# Redesigning a nanobody against gamma-glutamylcyclotransferase

The target was gamma-glutamylcyclotransferase from a Chloroflexia bacterium, possibly a single domain of it.

Target sequence: MTDDSNTYGFLFGADMEPGKIRRNPLTSESRFVSIGSISPTSVTEVGLLLPEVDEIWGLVVTLPRADSTLNYPRTSVTLRSGTVVQAALLTDTASFGTVEDIVAEAYYWELPRAWREALEGKADT

Starting nanobody, numbered sequentially like the target: QVQLVESGGGLVQAEGSLRLSCLVSGDIFSNYAVGWYRQAPGKQREFVARISPFGRTEYADSVRGRFTISKDNSKKTLYLQMGSLQPEDTAVYYCRLYSPGLYWGQGTQVTVSS

Computed backbone of the complex, before any changes:
Amino acid sequence: MTDDSNTYGFLFGADMEPGKIRRNPLTSESRFVSIGSISPTSVTEVGLLLPEVDEIWGLVVTLPRADSTLNYPRTSVTLRSGTVVQAALLTDTASFGTVEDIVAEAYYWELPRAWREALEGKADT
Amino acid sequence: QVQLVESGGGLVQAEGSLRLSCLVSGDIFSNYAVGWYRQAPGKQREFVARISPFGRTEYADSVRGRFTISKDNSKKTLYLQMGSLQPEDTAVYYCRLYSPGLYWGQGTQVTVSS
Repeated sequence: MTDDSNTYGFLFGADMEPGKIRRNPLTSESRFVSIGSISPTSVTEVGLLLPEVDEIWGLVVTLPRADSTLNYPRTSVTLRSGTVVQAALLTDTASFGTVEDIVAEAYYWELPRAWREALEGKADT
Repeated sequence: QVQLVESGGGLVQAEGSLRLSCLVSGDIFSNYAVGWYRQAPGKQREFVARISPFGRTEYADSVRGRFTISKDNSKKTLYLQMGSLQPEDTAVYYCRLYSPGLYWGQGTQVTVSS
């Protein structure tokens, strides 16, 4: 039914790597919904690795078990459609990766061109 | 270690055609996006074309309709078919692999005479 029947998760950076998604019990049975964006303020601890941008892009997924996300912070995610959902921020800052890792996944998942190019510019500095 | 080797550059008359190749050493070629950039003397390196692991293509406005990017995963080779070449296309062309490490090739010179 509506928004309340889904449990959403948000993944970005190196955590978007398909093998990593499949190996993680939290995300192994997730279903892809859309790409989406979050505010940089939701992930300030990694801000030095990212370009100065208005939004950070990643993957929005549904999770089969709502209780699996109880210990994760929530954030507003804007889907590519413009719809806003609340999602558990699933990316582990310890496994965030380098800017080069983030660039590689951004191109793999075909995230927006402006985002990919901003990341690429940061990696080239 | 991943290496990218461009070939196929050369001298060509305006309105001519040329096909560039980029051979990628390593088994990761099919897993990542690959693309072409170019740098004319005294200018910054600029994007030309890119192809995703799934075959979707992107082009700079200046080359759309004239250049075609493609790849052959079995040969680990990226291609750029360049048609309707103009003197403004003169540059060193570089390929790039969008894997961790963000590798560049050494470049191949394309010169278009009027």

Every structure and binding outcome here was predicted by computer rather than measured.

## 1. N31W

With N31W, predicted binding deteriorated sharply from the starting design, the first incumbent. In the binder's CDR1, N31 had only grazed the target's Y108. The mutant could not be docked reliably, perhaps because tryptophan was too bulky for this edge of the interface.

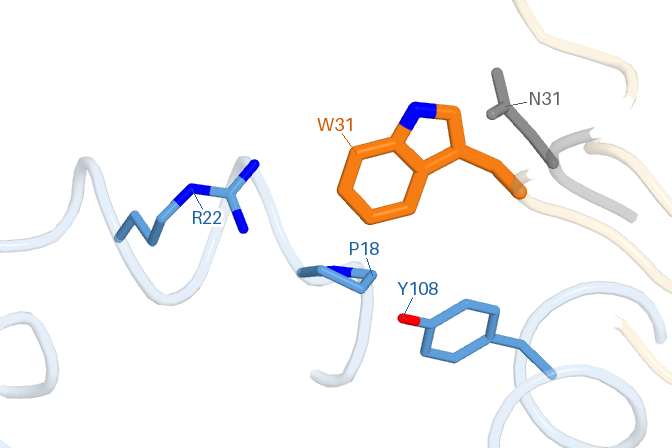
N31W near the target's P18, R22 and Y108, with the old side chain gray, the new one orange and target residues blue. In every panel, a dashed line is a polar contact in that particular model; the text counts only contacts that most of the models share.

## 2. P100I

Introduced into CDR3, P100I severely compromised the modelled affinity. The binder's P100 had rested against A104 on a target helix, and the mutant had no dependable placement. Proline restricts the backbone, so replacing it may have loosened the loop.

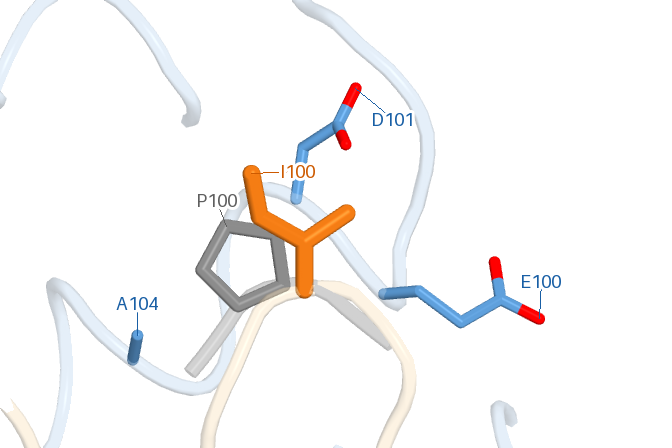
P100I beside the target's E100, D101 and A104.

## 3. R96Y

Computed affinity following R96Y turned out far lower. This CDR3 arginine had lain against the target's E120 and formed salt bridges with E120 and D124. No trustworthy complex emerged with tyrosine, plausibly because it offered those acids no positive charge.

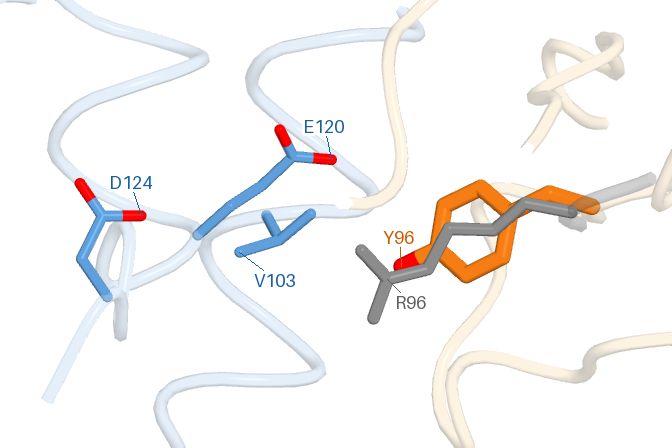
R96Y with the target's V103, E120 and D124.

## 4. P100V

The P100V mutant was dropped, with much weaker predicted binding. Valine is close to proline in size, yet it gave no credible pose either. That suggested the proline ring's shape or stiffness mattered beyond its hydrophobic contact with the target's A104.

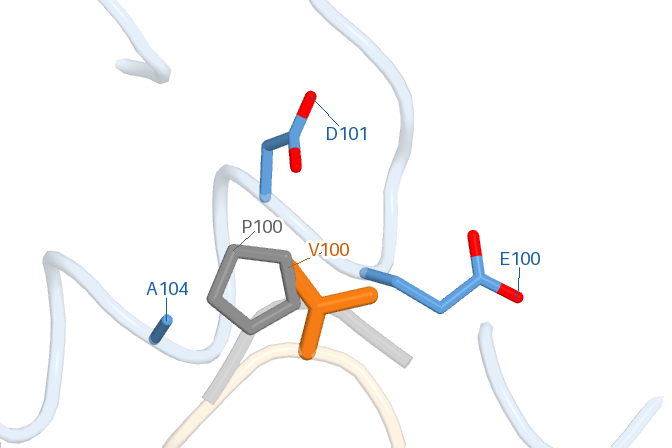
P100V beside the target's E100, D101 and A104.

## 5. F54L and Y98Q

With F54L and Y98Q, expected binding fell far below the incumbent's. CDR2's F54 had touched the target's Y108, while CDR3's Y98 had leaned on its Y107 and E120. Both aromatic rings went at once and the docking became uncertain, so neither substitution could be singled out.

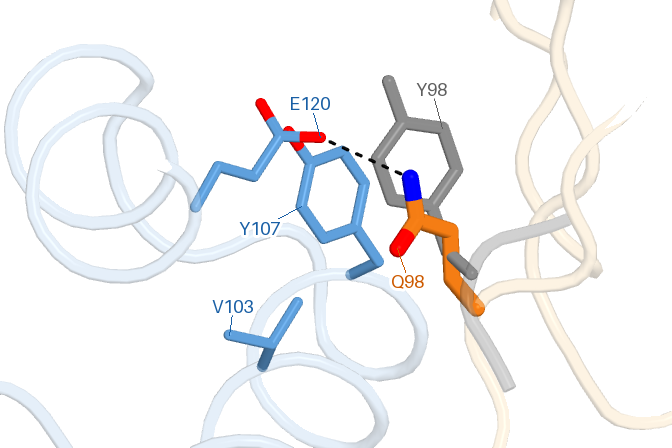
Y98Q with the target's V103, Y107 and E120.

## 6. R56S and L102G

Introduced together, R56S and L102G badly compromised the predicted affinity. CDR2's R56 had made a salt bridge to the target's E110, and CDR3's L102 had nestled against its E100 and V103. The mutant had no reliable pose, and losing either the charge or the hydrophobic side chain could have been responsible.

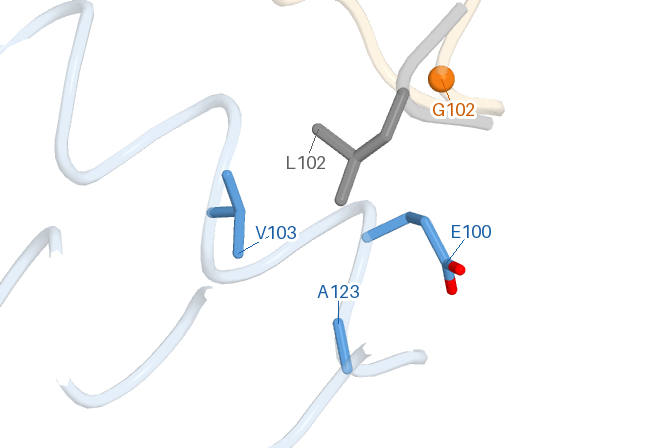
L102G near the target's E100, V103 and A123.

## 7. N31W and L102N

Modelled affinity following N31W and L102N turned out far lower. The pair put bulk near the target's Y108 and a polar group where leucine had met its E100 and V103. No convincing complex formed, but N31W alone had done the same, so this revealed little about L102N.

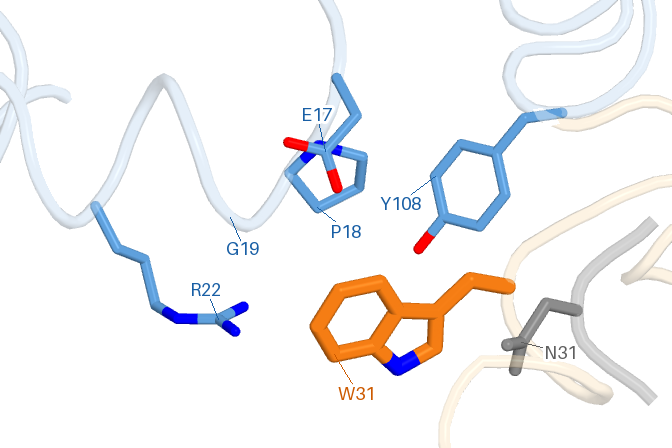
N31W with the target's E17, P18, G19, R22 and Y108.

## 8. N31V and R96N

The mutant carrying N31V and R96N was discarded, with far poorer computed binding and no dependable placement. The binder's N31 had scarcely reached the target, whereas its R96 had paired with the target's E120 and D124. Given the R96Y result, the missing charge was the likelier cause, though it was not isolated here.

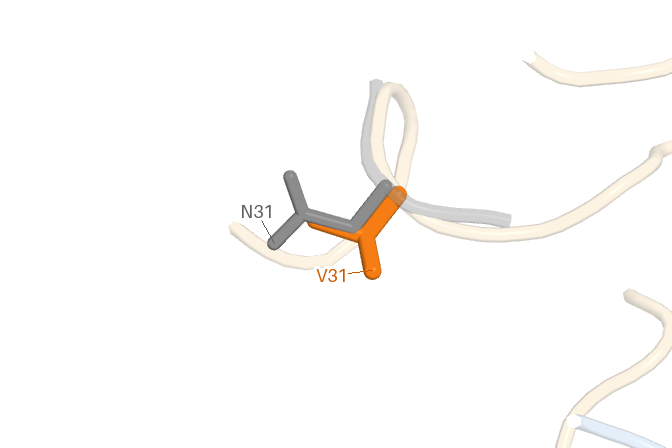
N31V laid onto the earlier design's pose, with no target residue close enough to draw.

## 9. N31I

With N31I, predicted binding stayed about the same, and the incumbent remained. Isoleucine only brushed the target's Y108, as asparagine had, while the binder's S52 lost its packing against the target's E110. Position 31 apparently tolerated a medium-sized hydrophobic residue without profiting from it.

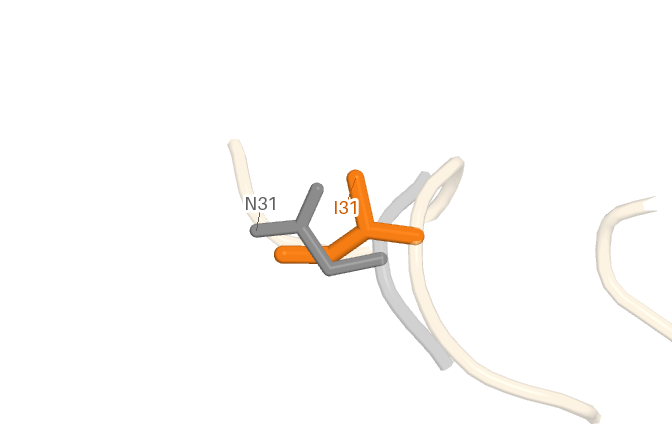
N31I, with no target residue near enough to be shown.

## 10. N31S and Y98I

Introduced together, N31S and Y98I improved the modelled affinity, giving a new incumbent. The binder's S31 still only skimmed the target's Y108. Its I98 kept the contact with the target's Y107 but gave up E120, and its S52 lost packing against the target's E110.

Those contacts did not explain the gain. A smaller aliphatic residue may have fitted better against Y107, but the two substitutions could not be separated.

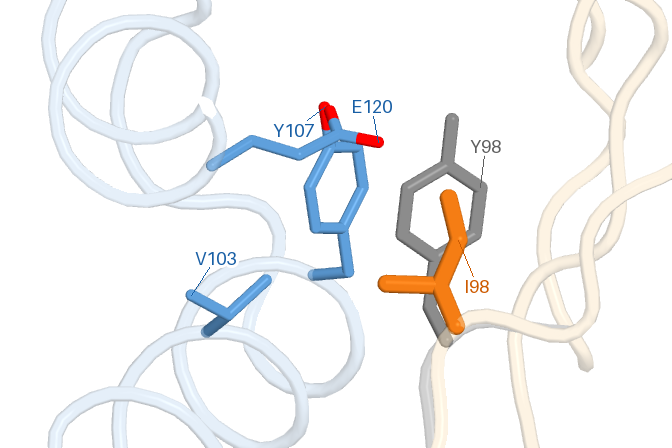
Y98I with the target's V103, Y107 and E120.

## 11. R56N and L102G

Expected affinity following R56N and L102G turned out far lower than the new incumbent's. Asparagine removed the charge facing the target's E110, and glycine removed the side chain that had met its E100 and V103. As with the earlier pairing at these positions, the binder could not be placed reliably.

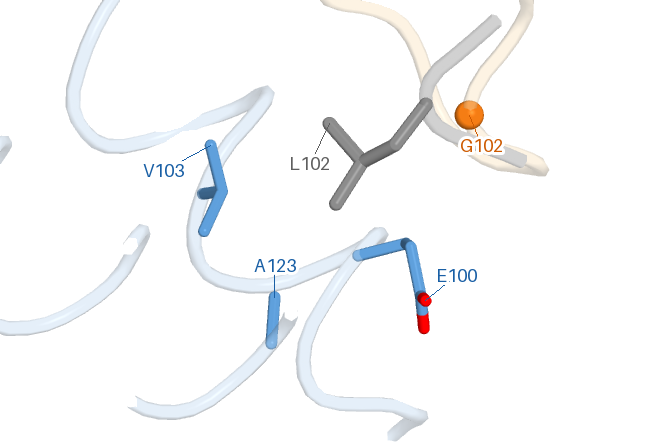
L102G near the target's E100, V103 and A123.

## 12. R56N

The R56N mutant was a keeper, predicted to bind better, and became the incumbent. The binder's N56 still sat against the target's E110, with a hydrogen bond in place of the salt bridge. A short amide may have engaged this loop residue at less cost in flexibility than a long arginine.

The previous mutant differed only by L102G, which identified that substitution as the cause of its collapse.

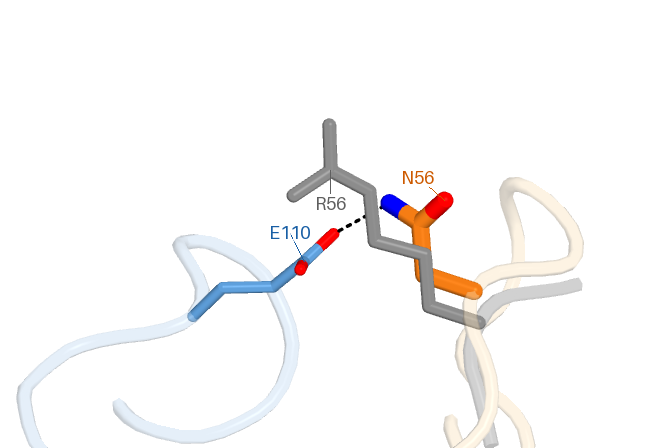
R56N facing the target's E110.

## 13. P53R

With P53R, computed binding improved, and the substitution was carried forward. CDR2's proline had simply rested on the target's Y108. Arginine kept that contact and added a hydrogen bond to the Y108 backbone, which a proline side chain cannot donate. That plausibly anchored the loop.

Elsewhere, the binder's Y32, Y37 and E58 gained packing against the target's Y108, E120 and R113, respectively. Its F47, F54 and N56 lost theirs against the target's R113, Y108 and E110, so a wider resettling may also have contributed.

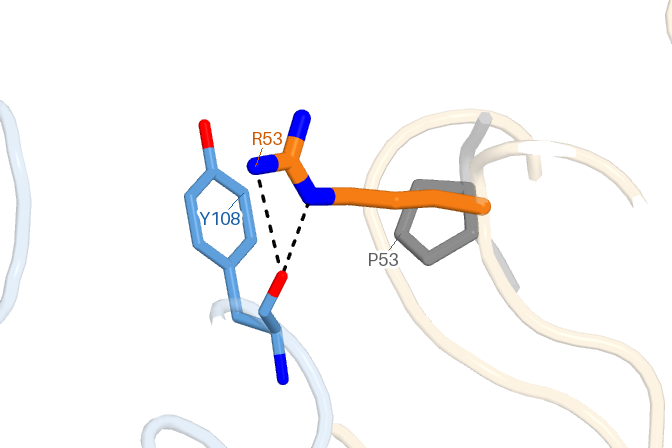
P53R beside the target's Y108.

## 14. R50Q and L102N

Introduced together, R50Q and L102N compromised the predicted affinity, and the incumbent stayed. In CDR2, Q50 kept arginine's contact with the target's Y107 and was rid of the like-charge pairing with its R113 and R116, but lost the salt bridge to its E117. The binder's N102 made no lasting contact.

The binder's Y37 also let go of the target's E120, and its E58 lost packing against the target's R113, although its S52 gained a hydrogen bond to the target's E110. The losses seemingly outweighed any relief from repulsion, with neither substitution isolated.

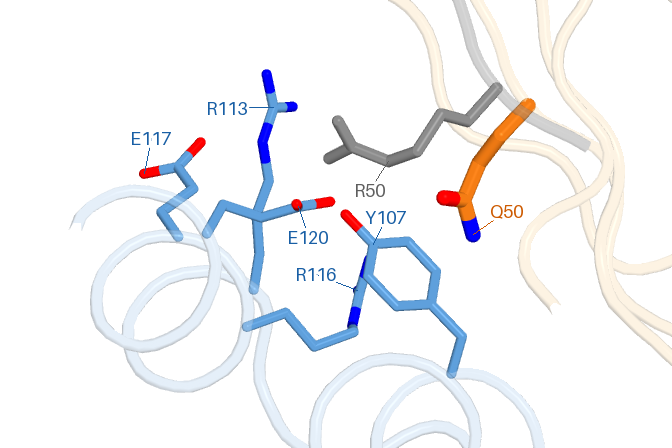
R50Q among the target's Y107, R113, R116, E117 and E120.

## 15. P100R and L102I

Modelled affinity following P100R and L102I turned out far lower. The binder's R100 traded proline's contact with the target's A104 for a salt bridge to its D101, while the binder's I102 failed to hold the target's E100 and V103.

The binder's Y37 and R96 both lost packing against the target's E120, and R96 lost its salt bridge to the target's D124. Either substitution could have shifted CDR3, and the new ion pair did not compensate.

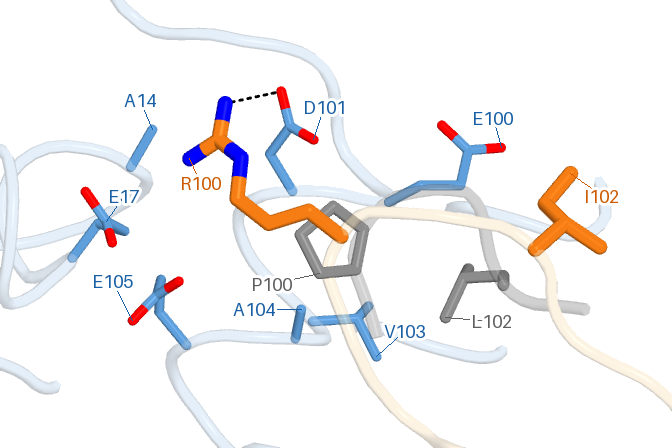
P100R and L102I with the target's A14, E17, E100, D101, V103, A104 and E105.

## 16. S52F and I98L

The mutant carrying S52F and I98L was kept, with stronger predicted binding. CDR2's serine had touched only the target's E110, whereas phenylalanine spread across its Y107, E110 and R116. The binder's L98 met the target's Y107 just as isoleucine had.

The binder's E58 came near the target's like-charged E117, and its R96 lost packing against the target's E120 while keeping its salt bridges. The ring's broader contact was an appealing explanation for the gain, but I98L may have contributed.

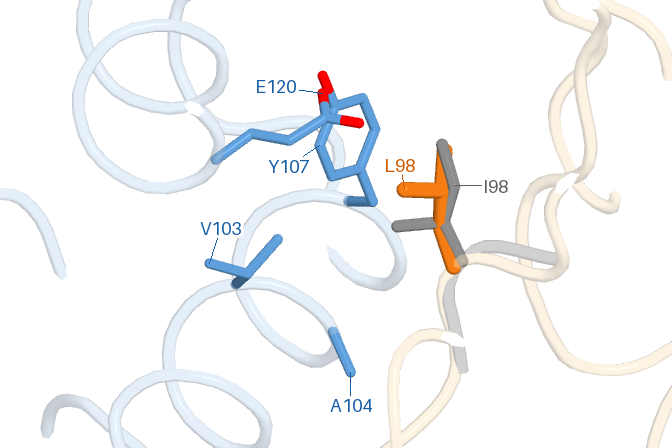
I98L with the target's V103, A104, Y107 and E120.

## What this target wants from a binder

The best design carried N31S, S52F, P53R, R56N and Y98L. It was predicted to bind far better than the starting nanobody, through a confidently modelled interface.

Final sequence: QVQLVESGGGLVQAEGSLRLSCLVSGDIFSSYAVGWYRQAPGKQREFVARIFRFGNTEYADSVRGRFTISKDNSKKTLYLQMGSLQPEDTAVYYCRLLSPGLYWGQGTQVTVSS

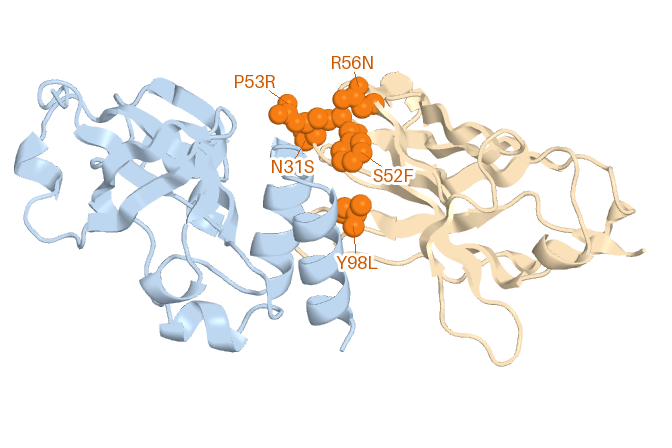
The final complex, with the target pale blue, the binder pale orange and side chains that differ from the start as orange spheres.

The predictions favored covering the target's helical Y107 and Y108. The best binder surrounded Y107 with A33, R50, an aromatic F52 and an aliphatic L98. Its Y32 and R53 met Y108, with the arginine hydrogen bonding to the target backbone.

They also favored polar partners for the target's acids. The binder's R96 paired with E120 and D124, its R50 with E117 and E120, and its framework Y37 hydrogen bonded to E120. For the target's E110, a neutral asparagine at binder position 56 did better than arginine. The binder's E58 supplied an opposite charge for the target's R116.

In CDR3, the predictions favored proline at 100 against the target's A104 and leucine at 102 against its E100 and V103. Every mutant that replaced the binder's R96, P100 or L102 fared worse, though some carried a second substitution. The clearest things to avoid were tyrosine at 96, isoleucine or valine at 100, glycine at 102 and tryptophan at the peripheral position 31.